The surface this nanobody covers on its target, a YlxR family protein from a Chloroflexota bacterium, is a patchwork of strands, loops and helices, with hydrophobic side chains set among charged ones.

Target: MDKAAPKGAGPPHKHIPLRRCVSCGQRSPQRELVRIVRSPGGEVSVDLGRKKLPGRGAYLCRSPECWERAIKKDRLSFALKANVSPEDRQRLQEFALGQLAQAH

Starting nanobody: QVQLQESGGGLVQAGGSLRLSCAVSGSISLIVTMDWYRQAPGKQRELVASLDFNGRTKYADSVKGRFTITRDNAKNTVYLQMNSLKPEDTAVYYCHADKAGLRNLDEHYDYWGQGTQVTVSS

Numbering is sequential along each chain, with no antibody scheme applied. Every structure and every effect on binding here is computed, not measured. Each step mutates the incumbent, the best design so far, and is compared with it.

## Step 1: S29P

Honestly, the S29P mutant looks like a wash in the prediction. In CDR1, serine only grazes target Q99 and Q102, whereas proline rests against Q102 and A103. The added contact apparently counts for little, and serine stays.

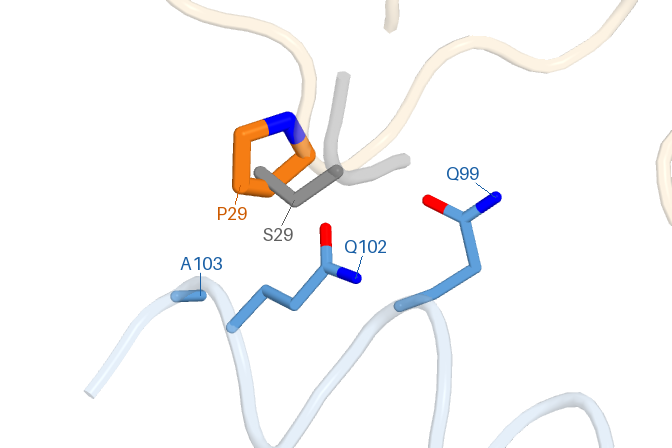
S29P near target Q99, Q102 and A103, with the old side chain gray, the new one orange and target residues blue. Each close-up shows one of several predicted models, with close polar atoms joined by dashes; the text counts only contacts that most of the models share.

## Step 2: L30G

Under L30G, the interface is predicted to become far weaker. This CDR1 leucine hydrogen-bonds to target Q99 through its backbone, and the mutant has no reliable placement on the target. Glycine could make the same bond, so lost bulk or added flexibility is the likelier cause. Leucine stays.

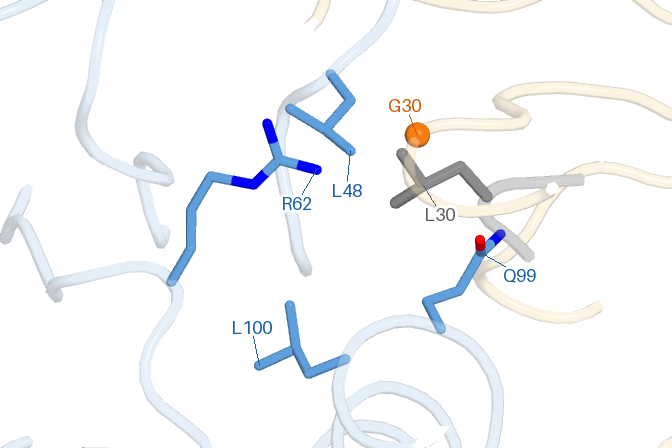
L30G with target L48, R62, Q99 and L100.

## Step 3: F53R

If F53R is made, binding is expected to be far poorer. The CDR2 phenylalanine lies against a hydrophobic patch formed by target V46, L48 and F95, and with arginine no credible complex emerges. The patch probably cannot compensate for burying a charge, and the mutation is dropped.

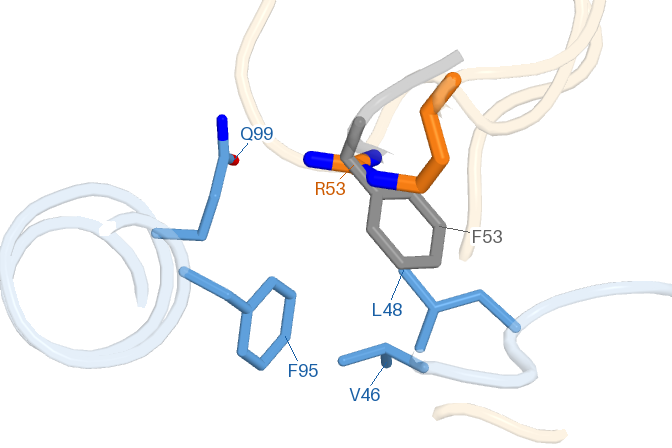
F53R with target V46, L48, F95 and Q99.

## Step 4: I28T and F53L

Introduce I28T with F53L and what you get is a predicted improvement in binding. In CDR1, isoleucine only brushes target Q99, while threonine hydrogen-bonds to target Q102. Leucine keeps the phenylalanine's contacts with target V46, L48 and F95, so that patch seems not to need an aromatic ring.

Nearby, binder S29 settles against target A103, and binder N54 against target S45 and V46. Neither mutation can be credited alone, and both enter the incumbent.

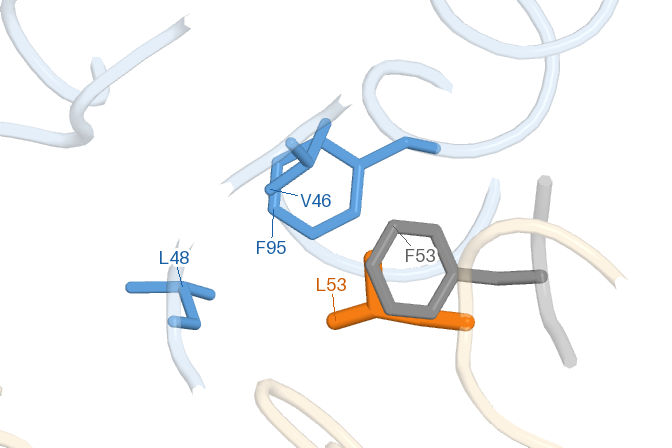
F53L with target V46, L48 and F95.

## Step 5: H108Y

The binder bearing H108Y is modelled to engage the target less tightly than the incumbent does. The CDR3 histidine lies along target G49 and R50 and hydrogen-bonds to the backbone of L48. Tyrosine touches the same pair but bonds to the G49 backbone instead.

Binder A100 gains contact with target L48, while binder S29 loses target A103. The longer ring may fit this loop less well, and histidine stays.

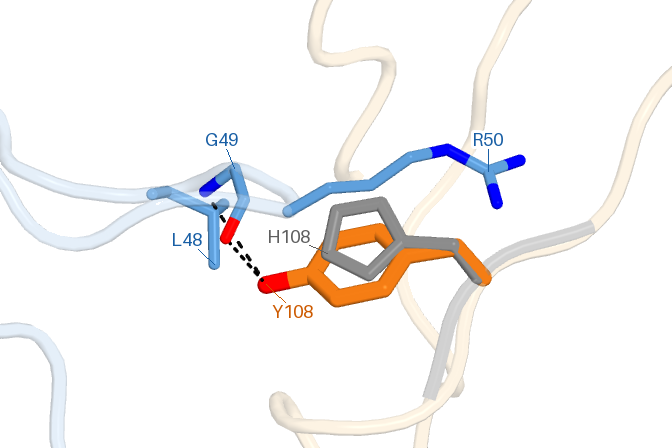
H108Y with target L48, G49 and R50.

## Step 6: H108W

Honestly, the H108W mutant looks like a long stride backward in the prediction. Histidine's hold on target L48, G49 and R50 gives way to a complex too uncertain to interpret. Tryptophan is plausibly too bulky to lie against this loop, and it is discarded.

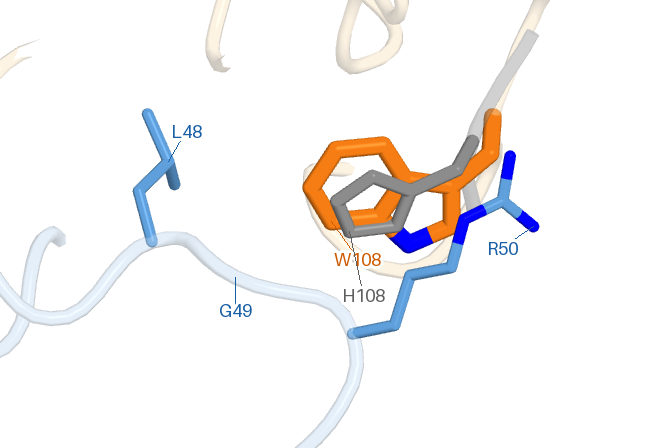
H108W with target L48, G49 and R50.

## Step 7: L102V and Y109N

Under L102V and Y109N, the modelled interface becomes neither stronger nor weaker. At binder position 102 in CDR3, valine gives up leucine's contact with target A103 but keeps the backbone hydrogen bond to target R62. Binder Y109 has no lasting contact, and asparagine merely skims target R50. Both side chains seem peripheral, and the incumbent stands.

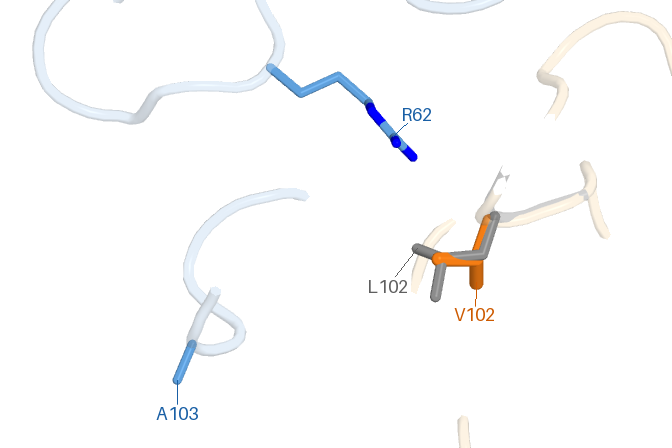
L102V with target R62 and A103.

## Step 8: D110N

If D110N is made, binding is expected to be comparable. The CDR3 aspartate forms a salt bridge with target R50, which the neutral asparagine replaces with a hydrogen bond. The charge appears dispensable, perhaps because binder D98 also pairs with R50 in the starting design. Aspartate stays.

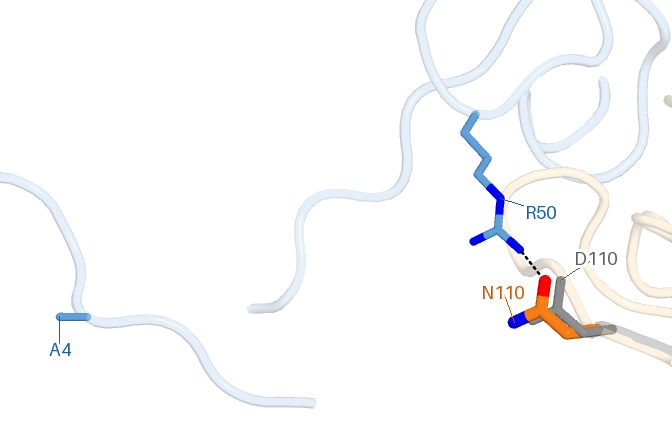
D110N with target A4 and R50.

## Step 9: D110T

Introduce D110T and what you get is no predicted shift in binding. Threonine trades the salt bridge for a glancing touch on target R50, and binder S29 loses target A103. Even a hydrogen bond therefore seems unnecessary here, and the incumbent is unchanged.

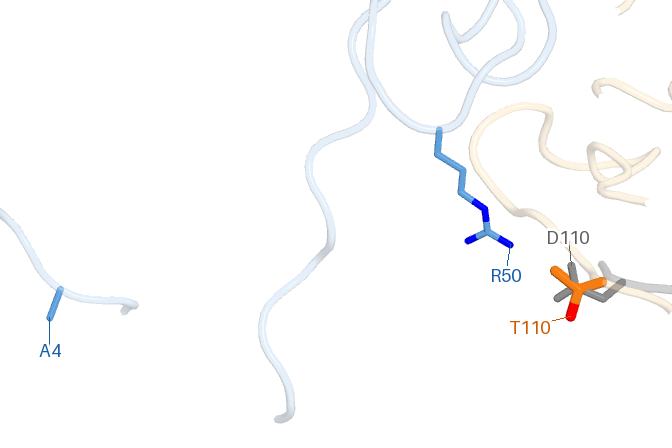
D110T with target A4 and R50.

## Step 10: T28N and H108K

The binder bearing T28N and H108K is predicted to engage the target less tightly than the incumbent does. Asparagine loses threonine's hydrogen bond to target Q102, only grazing it and Q99. Lysine keeps histidine's contacts with target L48, G49 and R50, and binder A100 gains contact with that L48.

The lost bond could be responsible, as could a positive charge beside R50. The two cannot be separated, and neither mutation is kept.

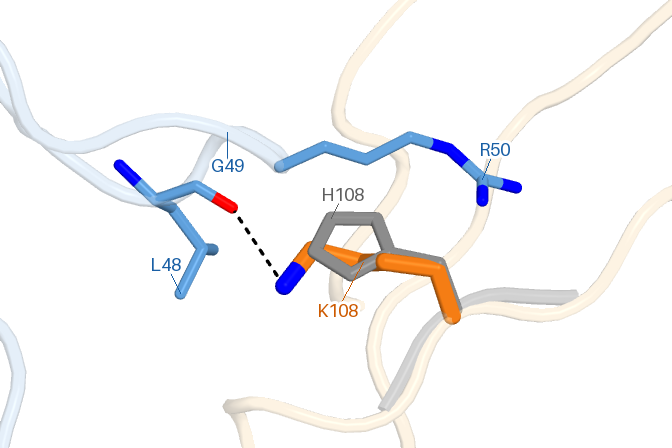
H108K with target L48, G49 and R50.

## Step 11: L105Q

Honestly, the L105Q mutant looks like a major setback in the prediction. This CDR3 leucine nestles among target R31, E32, L33, V34, L48 and R62, and its backbone bonds to that of R31. Glutamine keeps that bond and adds others to the R31 and L33 backbone, but packs against L48 alone. Hydrogen bonds apparently cannot replace the hydrophobic filling, so leucine stays.

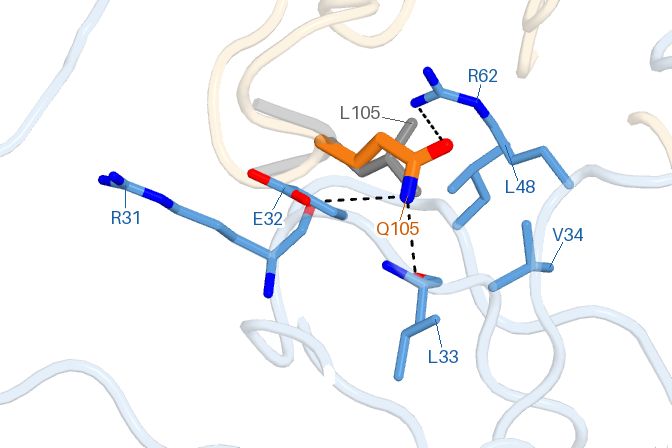
L105Q with target R31, E32, L33, V34, L48 and R62.

## Step 12: N54D

Under N54D, the computed interface becomes far weaker. The CDR2 asparagine sits against target S45 and V46 and hydrogen-bonds to the V46 backbone. Aspartate leaves this strand for a salt bridge with target R91, which also ends up close to the like-charged binder R56.

Lacking an amide donor, aspartate probably cannot hold the strand, and the repulsion may add to the cost. Asparagine stays.

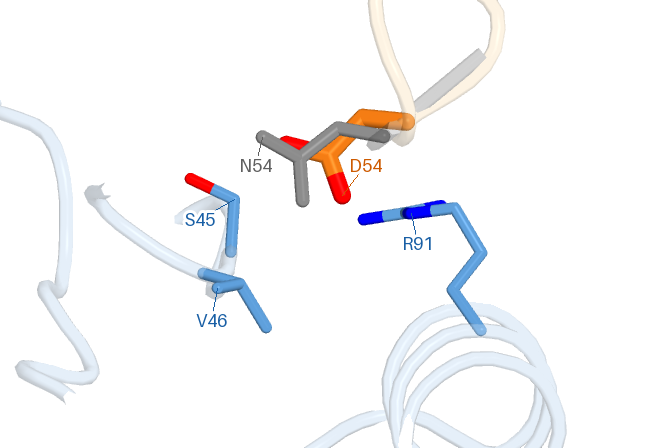
N54D with target S45, V46 and R91.

## Step 13: K99M

If K99M is made, binding is predicted to be better. Neither lysine nor methionine at this CDR3 position keeps a steady contact with the target. Elsewhere, binder L30 swaps its backbone bond to target Q99 for packing against target L48, Q99 and L100. Binder S29 loses target A103, and binder L105 no longer rests against target R31.

The contacts offer no direct explanation, though methionine may reshape the loops or help by removing a positive charge. It joins the incumbent.

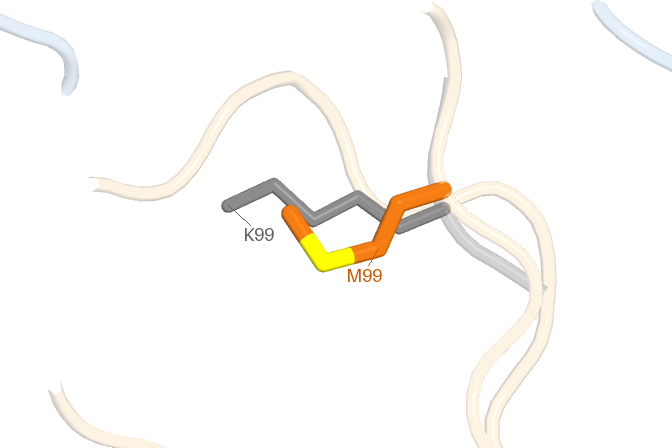
K99M, with no target residue close enough to be drawn.

## Step 14: H108R

Introduce H108R and what you get is a steep predicted decline in binding. Arginine keeps histidine's bond to the target L48 backbone but loses G49 and brings its charge close to R50. Binder L30 loses target L48 and Q99, and binder L53 loses target F95, although binder L105 regains target R31. Repulsion and extra length may together unsettle the interface, and histidine stays.

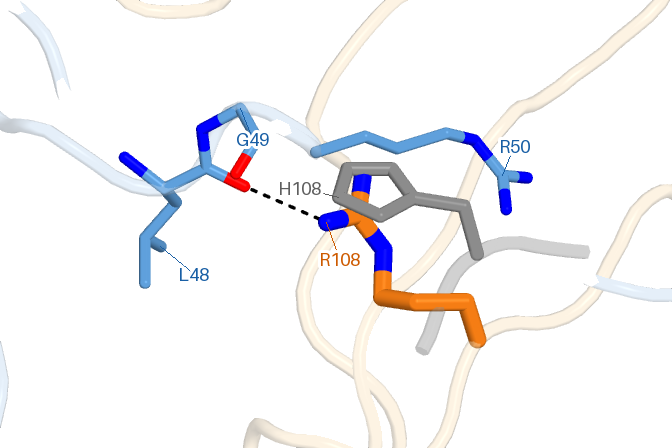
H108R with target L48, G49 and R50.

## Step 15: D106Y

The binder bearing D106Y is predicted to engage the target more tightly than the incumbent does. This CDR3 aspartate, paired with target K52 at the start, by now only brushes target R31. Tyrosine lies against target R31 and L48 and hydrogen-bonds to the backbone of L33 and R35.

Binder H108 gains a bond to the target G49 backbone, while binder L30 loses target L48. A ring with a polar tip seems to suit this mix of nonpolar surface and exposed backbone, and tyrosine is carried forward.

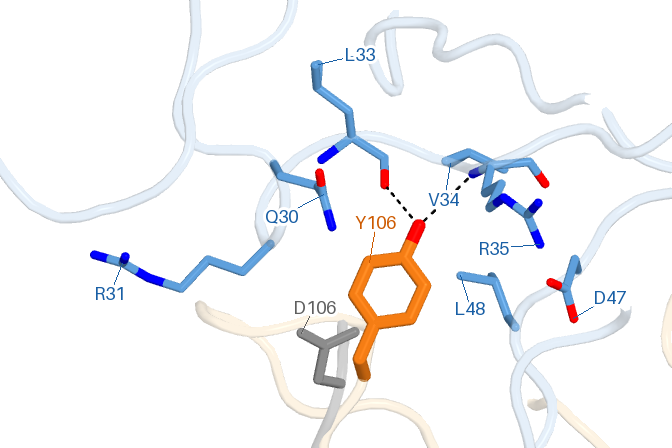
D106Y with target R31, L33, R35, L48 and their neighbors.

## Step 16: H108R alongside Y106

Honestly, the H108R mutant of this incumbent looks like a step backward in the prediction. Histidine now bonds to the backbone of both target L48 and G49. Arginine keeps the L48 bond and lies against L48 and R50, but loses G49 entirely. As with the other replacements, a longer side chain seems to fit this loop less well than the compact imidazole, so histidine stays.

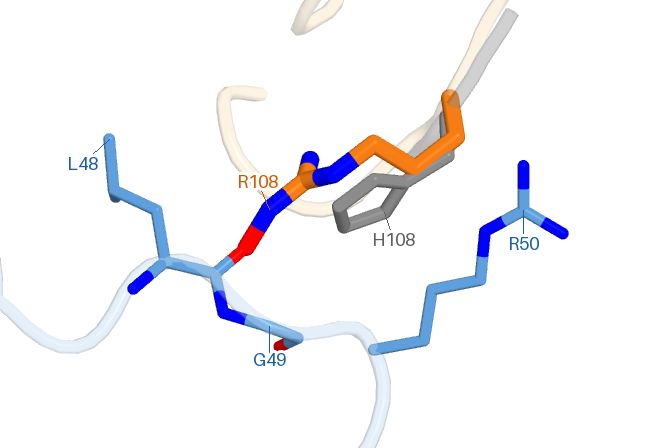
H108R with target L48, G49 and R50.

## What the target wants

The best design carries I28T, F53L, K99M and D106Y. Its interface is modelled with confidence, and it is predicted to bind far better than the starting nanobody.

Final nanobody: QVQLQESGGGLVQAGGSLRLSCAVSGSTSLIVTMDWYRQAPGKQRELVASLDLNGRTKYADSVKGRFTITRDNAKNTVYLQMNSLKPEDTAVYYCHADMAGLRNLYEHYDYWGQGTQVTVSS

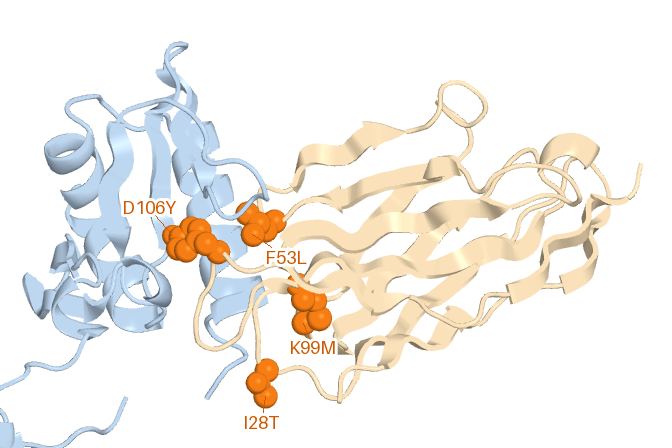
The final complex, with the target pale blue, the binder pale orange and side chains that differ from the start as orange spheres.

The predictions favor hydrophobic side chains gathered around target L48. Binder position 53 needs one, such as leucine, for the patch L48 shares with V46 and F95, and binder L105 fills the site beside target L33 and V34. Binder L30 is favored against target Q99 and L100.

They also favor side chains that reach the target's backbone: binder N54 to V46, binder Y106 to L33 and R35, and binder H108 to L48 and G49. Methionine at binder position 99 appears to help indirectly, while the tested changes at binder positions 29, 102, 109 and 110 make little difference.

In the binder, the predictions argue against glycine at 30, a positive charge at 53, a negative charge at 54, a polar side chain at 105, and larger or positively charged replacements for H108.